Designing a Minibinder Against an HMA Domain

A lone phenylalanine stands out at this site on the HMA domain-containing protein from Colwelliaceae: it is the only aromatic residue among a mix of small, polar, charged and sulfur-bearing neighbors. The candidate partner is a helical minibinder of 91 residues. All structures and binding effects here are computed, and none is measured.

Target sequence: MKVTRTKEITMNRSTASIANKNIQELTIEGACCASCVNKIETALKDINGVNSAEMNFALRSVVVNGDVGSAVLINAIERIGYRARTAARS

Starting binder: PPYPLSEEQRRKLERLMRILDEIFREYASEEALREARMGLIGLFTGTPPEEFEKHKRIIIRTTRQMMEAAGIPEEILDRAERRMRRILLGQ

Predicted starting complex, target first:
Amino acid sequence: MKVTRTKEITMNRSTASIANKNIQELTIEGACCASCVNKIETALKDINGVNSAEMNFALRSVVVNGDVGSAVLINAIERIGYRARTAARS
Amino acid sequence: PPYPLSEEQRRKLERLMRILDEIFREYASEEALREARMGLIGLFTGTPPEEFEKHKRIIIRTTRQMMEAAGIPEEILDRAERRMRRILLGQ
């Protein structure tokens, strides 16, 4: 019987995603400008548990490092007037 | 709403546009250049003039990111960033 190996396979696959070291990517929907970038990054950096947040304006994406759920991140962006969603599965 | 540019901002935007023109024509498409130019205009006109000094670093970082997304090599990005910092920050 391969009971022990089943547990090993499941545990190993849980870390196979691109999400590494609590890094998340969100897509910013709608128009934004230079002040949008600063506002979004500031709002995210103010969240407890966020270590860094950097927006790529050309790609309309923001990369967040921190032990924080994506729903919390999206909510913070929406509170300042922008729309966000998690980036599509790669 | 887009803000009008001061004479100083116009000069800086024009100098940054020349950097984009030079680099994108060598390393990217005309379509990519057009998009980057519109992005750079938006970075300048989307910031109230009294807040411009606070946003210069964002303009530099975001412009570098537009170039990186267009496939421009890292050594070209590094040189472009130094030029942009000289223009915007006086470094």
């Amino acid at each position: 019987m391969k009971v022990t190996r089943t547990k090993e396979i499941t545990m190993n696959r849980s870390t196979a995603s691109i999400a590494n070291k609590n890094i998340q990517e969100l897509t910013i929907e709608g128009a934004c400008c230079a002040s949008c970038v600063n506002k979004i990054e500031t709002a995210l950096k103010d969240i407890n548990g966020v270590n860094s947040a950097e927006m790529n304006f050309a790609l309309r994406s923001v990369v967040v490092n921190g032990d924080v759920g994506s729903a919390v991140l999206i909510n913070a962006i929406e509170r300042i007037g922008y729309r966000a969603r998690t980036a599509a599965r790669s | 709403p887009p803000y009008p540019l001061s004479e100083e901002q116009r000069r800086k935007l024009e100098r940054l546009m020349r950097i984009l023109d030079e680099i994108f024509r060598e390393y990217a498409s005309e379509e990519a250049l057009r998009e980057a130019r519109m992005g750079l205009i938006g970075l300048f006109t989307g910031t109230p003039p009294e807040e411009f000094e606070k946003h210069k670093r964002i303009i530099i970082r975001t412009t570098r990111q537009m170039m990186e997304a267009a496939g421009i090599p890292e050594e070209i990005l590094d040189r472009a960033e130094r030029r942009m910092r000289r223009i915007l920050l006086g470094q």

Each variant is made from the best design so far, called the parent, and compared with it. Mutations are always in the binder, and target residues are identified as such.

Problem: Is predicted binding gained or reduced with G42E+H55N?

Solution: Gained. The starting binder has no reliable placement on the target, but now E42 in helix 2 hydrogen-bonds to the backbone of target A34. N55 in helix 3 makes no lasting contact. The mutations arrive together, so neither can take the credit alone, and both are carried forward.

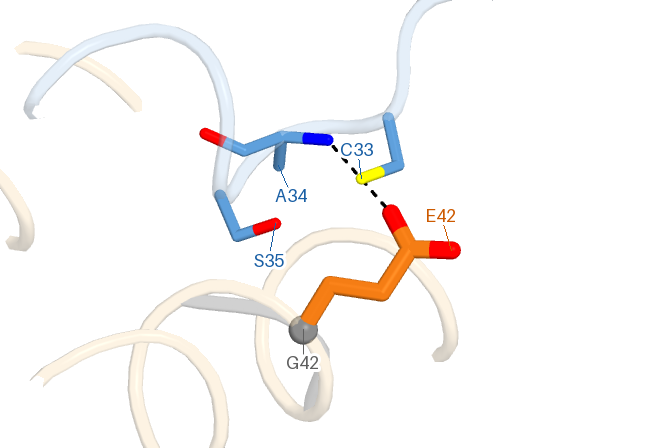
G42E near target C33, A34 and S35, with the old binder laid onto the new pose, the old side chain gray, the new one orange and target residues blue. In every panel, a dashed line is a polar contact in that particular model; only those that persist from model to model count as bonds in the text.

Problem: Does R61Y tend to improve or spoil modelled binding?

Solution: It spoils it badly. R61 in helix 3 forms a salt bridge with target E41 and rests against target E54. With tyrosine there, the binder has no convincing placement, probably because a neutral ring cannot replace a positive charge beside two acids. The parent stays.

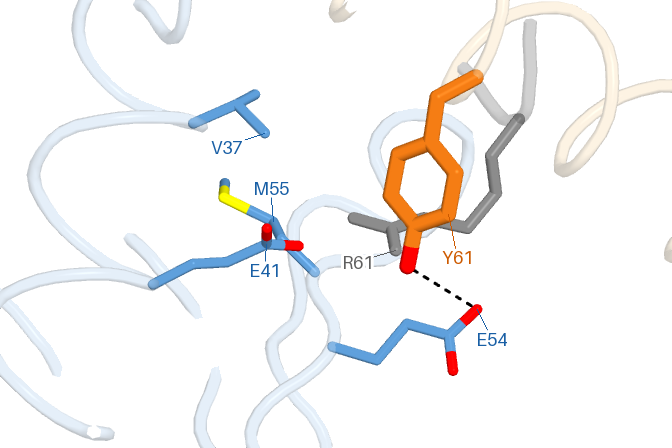
R61Y beside target V37, E41, E54 and M55.

Problem: Rate Q65M for predicted binding: helps, hurts or neutral?

Solution: It hurts greatly and is dropped. Q65 in helix 3 lies against target N56, and methionine leaves the complex without a well-defined arrangement. The two side chains are similar in size, which suggests that the polar amide matters here.

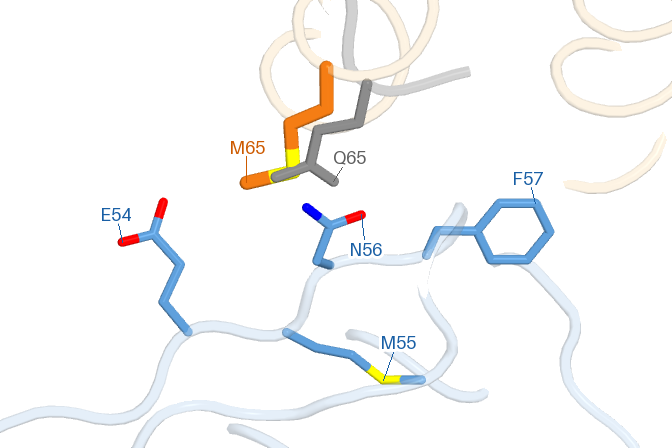
Q65M beside target E54, M55, N56 and F57.

Problem: Is the M66I variant expected to bind more tightly than the parent?

Solution: Yes, more tightly. M66 in helix 3 only grazes target A58, whereas I66 packs against target F57. Next door, binder Q65 gains a hydrogen bond to that phenylalanine's backbone. The compact, branched side chain seems to fit the ring better, and M66I is kept.

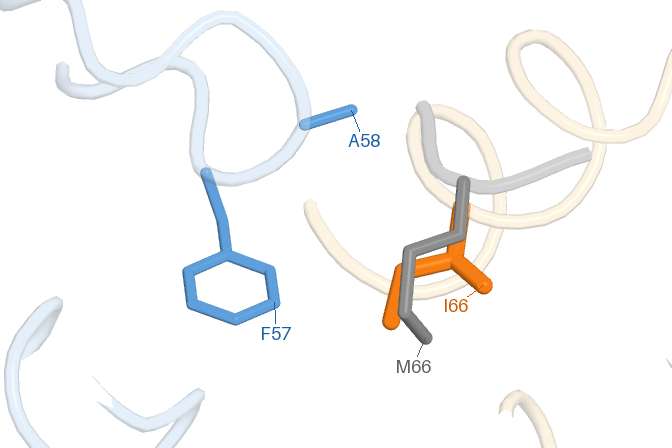
M66I beside target F57 and A58.

Problem: Does T62A bring a gain or a reduction in computed binding?

Solution: A gain, and it joins the parent. Both side chains at this helix 3 position touch target F57, but the binder shifts. E42 gains a salt bridge to target R60, L43 meets target F57, and I58 meets target A34. In exchange, E42 loses its hydrogen bond to target A34, and T47 leaves target N38. The smaller alanine may give the helices room to settle.

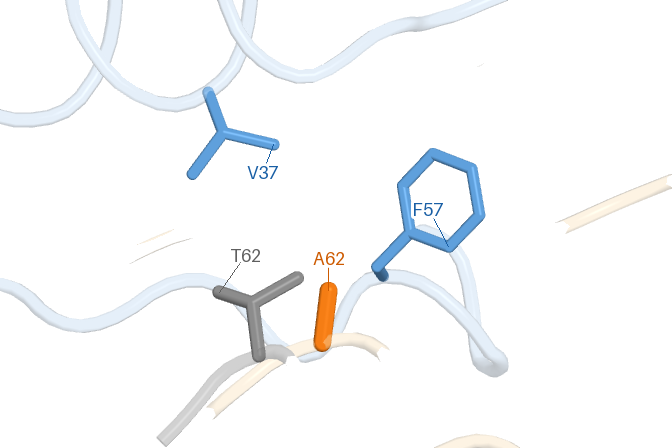
T62A beside target V37 and F57.

Problem: Would you expect E42K to improve or spoil binding?

Solution: It seems to do neither in the prediction, so E42 stays. The salt bridge with target R60 gives way to two positive charges close together, while binder L43 picks up contact with target C33. Either that contact compensates, or the salt bridge contributes little.

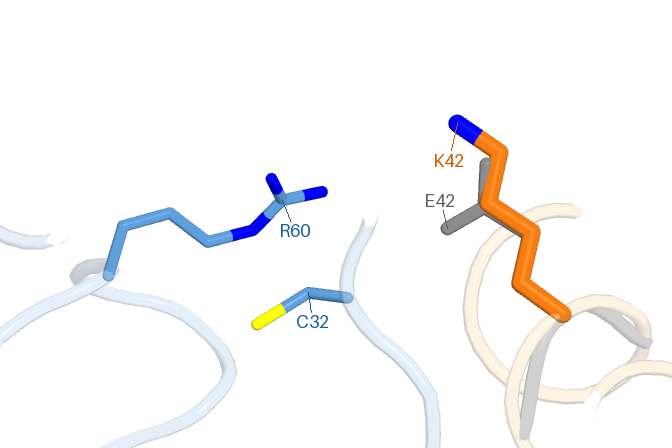
E42K near target C32 and R60, with the old binder laid onto the new pose.

Problem: Does E14I+T47V+K54E help predicted binding, hurt it or leave it alone?

Solution: It helps, and all three are kept. In the binder's loop, T47 only brushes target A34 and S35, while V47 nestles against target C33 and A34. Position 14 in helix 1 has no stable contact either way, and position 54 in helix 3 still just skims target N38. Trading a hydroxyl for a methyl beside nonpolar residues is a plausible cause, but T47V is not tested alone.

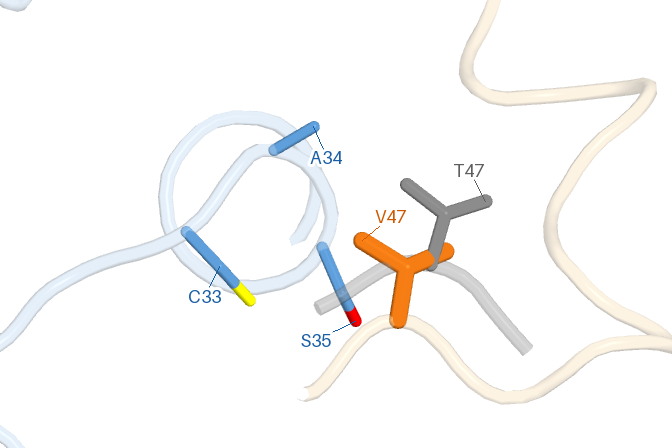
T47V beside target C33, A34 and S35.

Problem: Is the R61Q variant predicted to bind more tightly than the parent?

Solution: No, less tightly, and it is set aside. Glutamine keeps neither the salt bridge to target E41 nor the packing against target E54. Though polar, it is shorter than arginine and uncharged, which likely explains the loss.

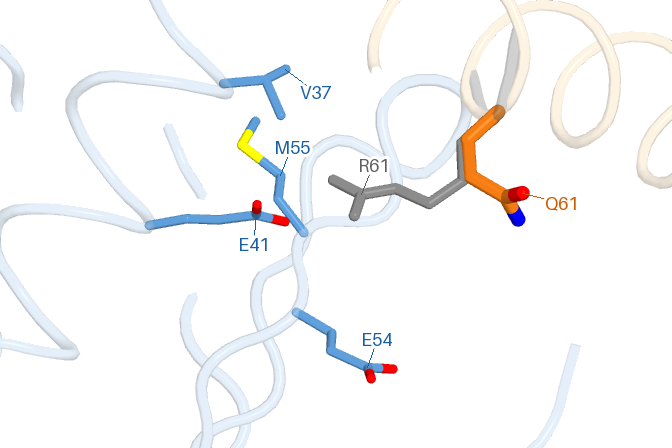
R61Q beside target V37, E41, E54 and M55.

Problem: Is modelled binding gained or reduced with I59S?

Solution: Sharply reduced, so I59 stays. This helix 3 isoleucine sits against target A34, while serine makes no consistent contact. Also lost are the backbone hydrogen bond from L43 to target A34, the packing of V47 against target C33, and the hydrogen bond from E51 to target S35. Hydrophobic bulk here appears to support the surrounding interface.

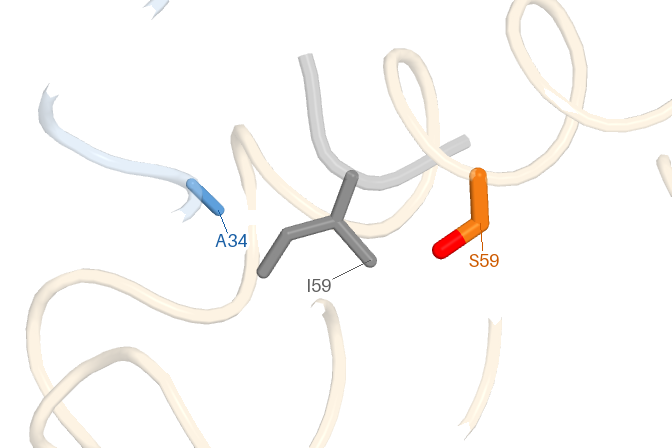
I59S beside target A34.

Problem: Can you tell whether R61K tends to improve or spoil predicted binding?

Solution: It tends to spoil it and is not kept. Lysine forms a salt bridge with target E54, but the one with target E41 is gone. Positive charge alone seems insufficient, and arginine's longer reach and forked tip may let it engage both glutamates.

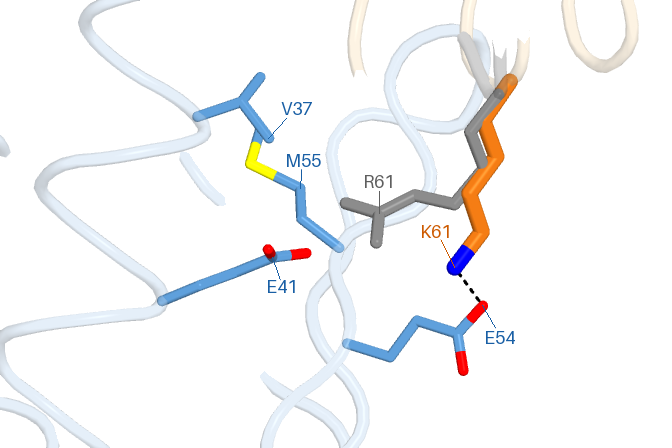
R61K beside target V37, E41, E54 and M55.

Problem: Rate K12A for computed binding: helps, hurts or neutral?

Solution: Neutral. Neither lysine nor alanine at this helix 1 position holds a contact with the target, so there is little at the interface to gain or lose. The parent is unchanged.

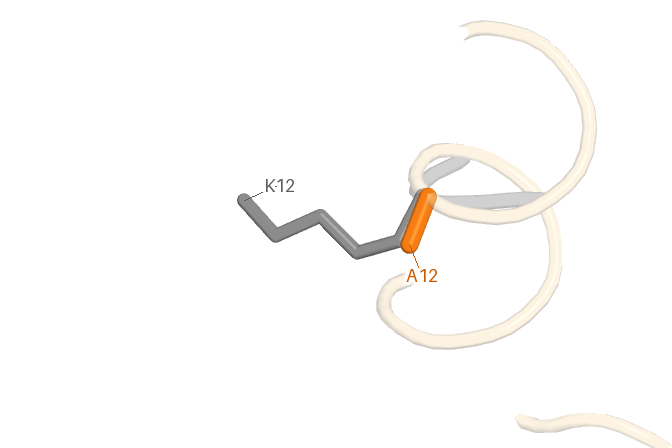
K12A, with no target residue close enough to be drawn.

Problem: Is the R34L+G39Q+I59S variant expected to bind more tightly than the parent?

Solution: No, less tightly, and it is discarded. In helix 2, position 34 stays out of contact, while Q39 replaces a faint touch on target F57 with a hydrogen bond to the backbone of target A58. Binder N55 also gains one to target S35. However, S59 scarcely reaches target A34, and its earlier result makes I59S the likely cause.

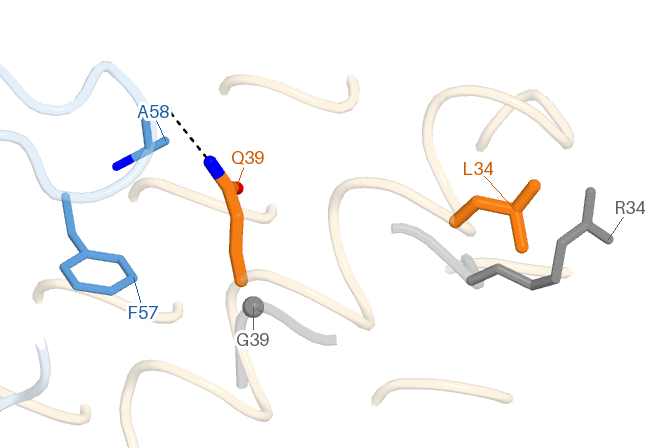
G39Q and R34L, shown with target F57 and A58.

Problem: Is predicted binding gained or reduced with L43M+E51Q+R61I?

Solution: Greatly reduced, so the parent stands. In the parent, L43 in helix 2 touches target A34 and F57 and shares a backbone hydrogen bond with that alanine. E51 in helix 3 bonds to target S35, and R61 pairs with target E41. The variant finds no dependable binding position. Losing arginine could be enough, though the other mutations may contribute.

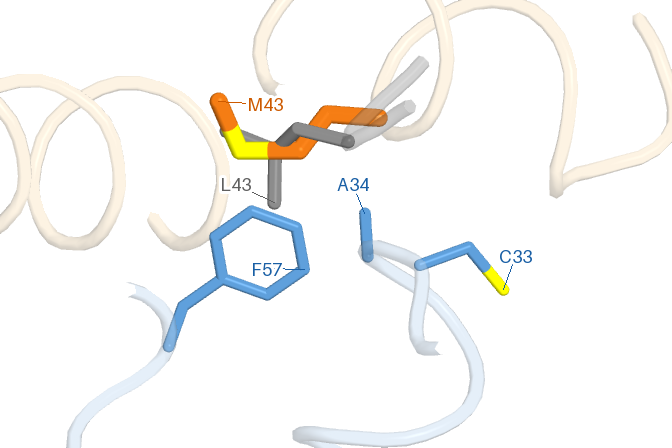
L43M beside target C33, A34 and F57.

Problem: In the current parent, does R61Y tend to improve or spoil modelled binding?

Solution: It spoils it severely and is rejected. This time tyrosine lies against target E54 and hydrogen-bonds to it, but the salt bridge to target E41 disappears, and binder V47 loses target C33. A neutral hydrogen bond is apparently a poor substitute for the charge pair.

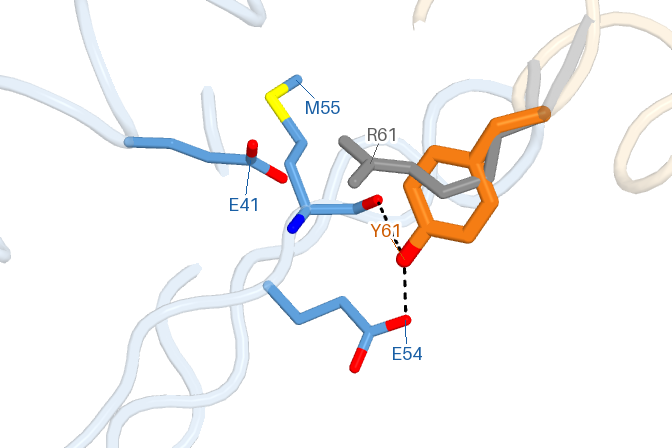
R61Y near target E41, E54 and M55, with the old binder laid onto the new pose.

Problem: Is L43F helpful, harmful or neutral for predicted binding?

Solution: Very harmful, so L43 stays. Phenylalanine still contacts target A34 and F57, but the backbone hydrogen bond is lost. Binder E42 also parts from target F57 and R60, and V47 from target C33. The larger, stiffer ring probably wedges the surfaces apart.

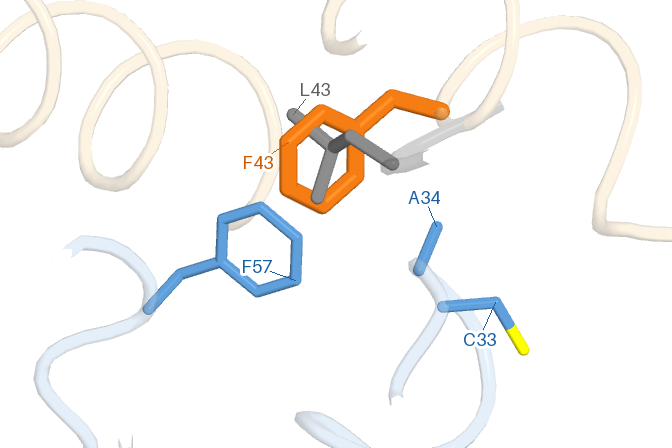
L43F beside target C33, A34 and F57.

Problem: Is the T45I+N55Q+R61M variant computed to bind more tightly than the parent?

Solution: No, far less tightly, and it is dropped. Loop position 45 still only grazes target C33, and position 55 still rests on target A34. M61 gives up both target glutamates for a glancing touch on target V37 and M55, and binder V47 loses target A34. The missing arginine is the leading suspect, though this variant does not isolate it.

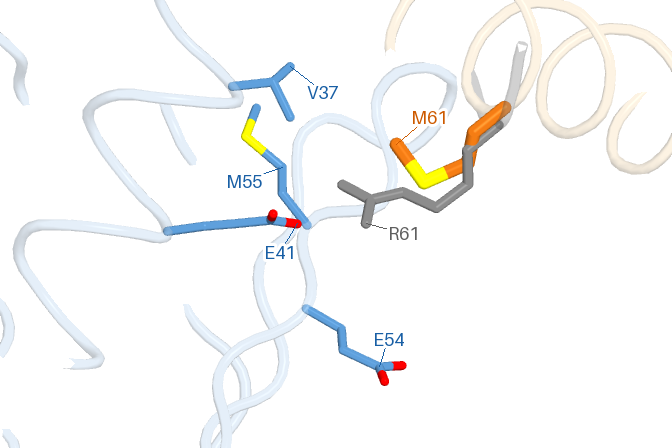
R61M beside target V37, E41, E54 and M55.

Problem: Is predicted binding gained or reduced with E26K+R34L+G39Q?

Solution: Neither; it is about the same, and the parent is retained. Position 26 in helix 1 and position 34 make no lasting contact. Q39 merely brushes target F57, as glycine does, along with target A58. This strengthens the case that I59S causes the loss in R34L+G39Q+I59S.

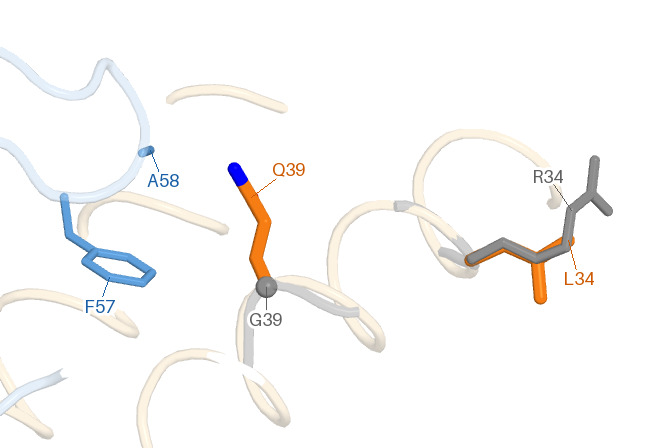
G39Q and R34L, shown with target F57 and A58.

Problem: Would you expect L43M+N55T+I58D to improve or spoil binding?

Solution: It is predicted to spoil it badly and is not adopted. L43, N55 and I58 all surround target A34 in the parent, with I58 in helix 3 also meeting target V37 and N38. The variant has no clear docking position. Burying a charged aspartate there is probably costly, but L43M appears in another poor variant too, and the effects cannot be separated.

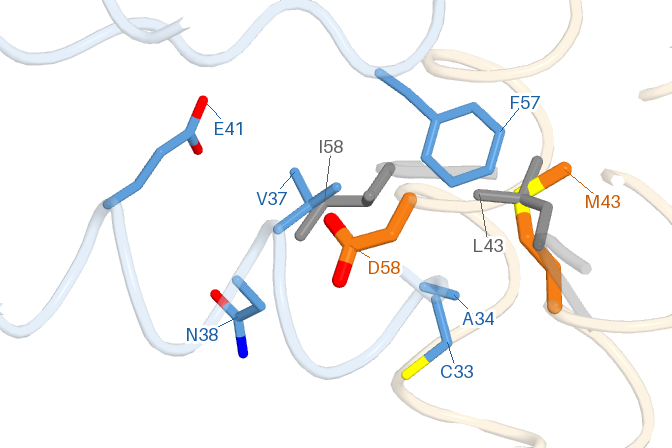
L43M and I58D among target C33, A34, V37, N38, E41 and F57.

Problem: Rate R61H for modelled binding: helps, hurts or neutral?

Solution: It hurts a great deal, so R61 remains. Histidine loses the salt bridge to target E41 and hardly reaches target E54. Shorter than arginine and mostly uncharged at neutral pH, it seems ill suited to this acidic patch.

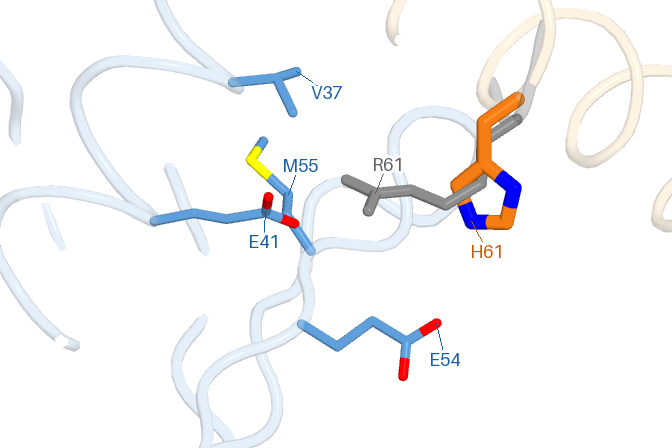
R61H beside target V37, E41, E54 and M55.

The best design overall is E14I+G42E+T47V+K54E+H55N+T62A+M66I. It has a confidently modelled interface and is predicted to bind far better than the starting binder.

Final binder: PPYPLSEEQRRKLIRLMRILDEIFREYASEEALREARMGLIELFTGVPPEEFEENKRIIIRATRQIMEAAGIPEEILDRAERRMRRILLGQ

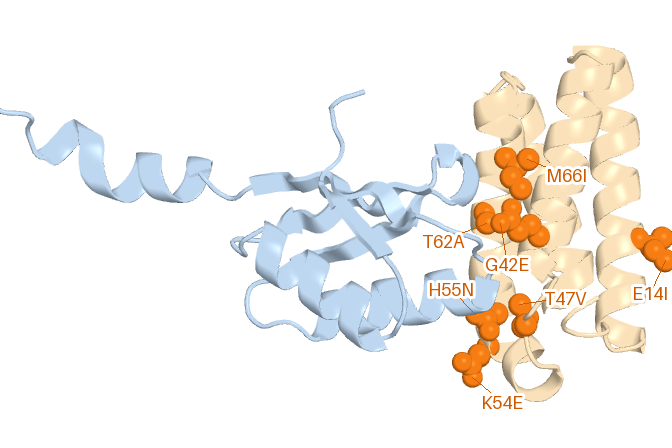
The whole final complex, with the target pale blue, the binder pale orange and the side chains that differ from the start as orange spheres.

The predictions favor compact nonpolar side chains around target F57, supplied by binder L43, A62 and I66. Size appears to matter, since alanine outperforms threonine at 62, isoleucine outperforms methionine at 66, and leucine far outperforms phenylalanine at 43. They also favor enclosing target A34 with the aliphatic L43, V47, I58 and I59, joined by N55, while preserving the backbone hydrogen bond from L43.

Among polar residues, the clearest preference is for arginine at binder position 61, paired with target E41 and lying against target E54. Glutamine is favored at 65, where it rests on target N56 and hydrogen-bonds to the backbone of target M55 and F57. Binder E51 bonds to target S35, though its contribution is not isolated. Binder E42 contacts target F57, R60 and the C32 backbone, yet its position tolerates lysine.

The predictions argue against replacing binder R61, even with lysine, and against phenylalanine at 43, serine at 59 or methionine at 65. With less certainty, they also discourage a negative charge at binder position 58.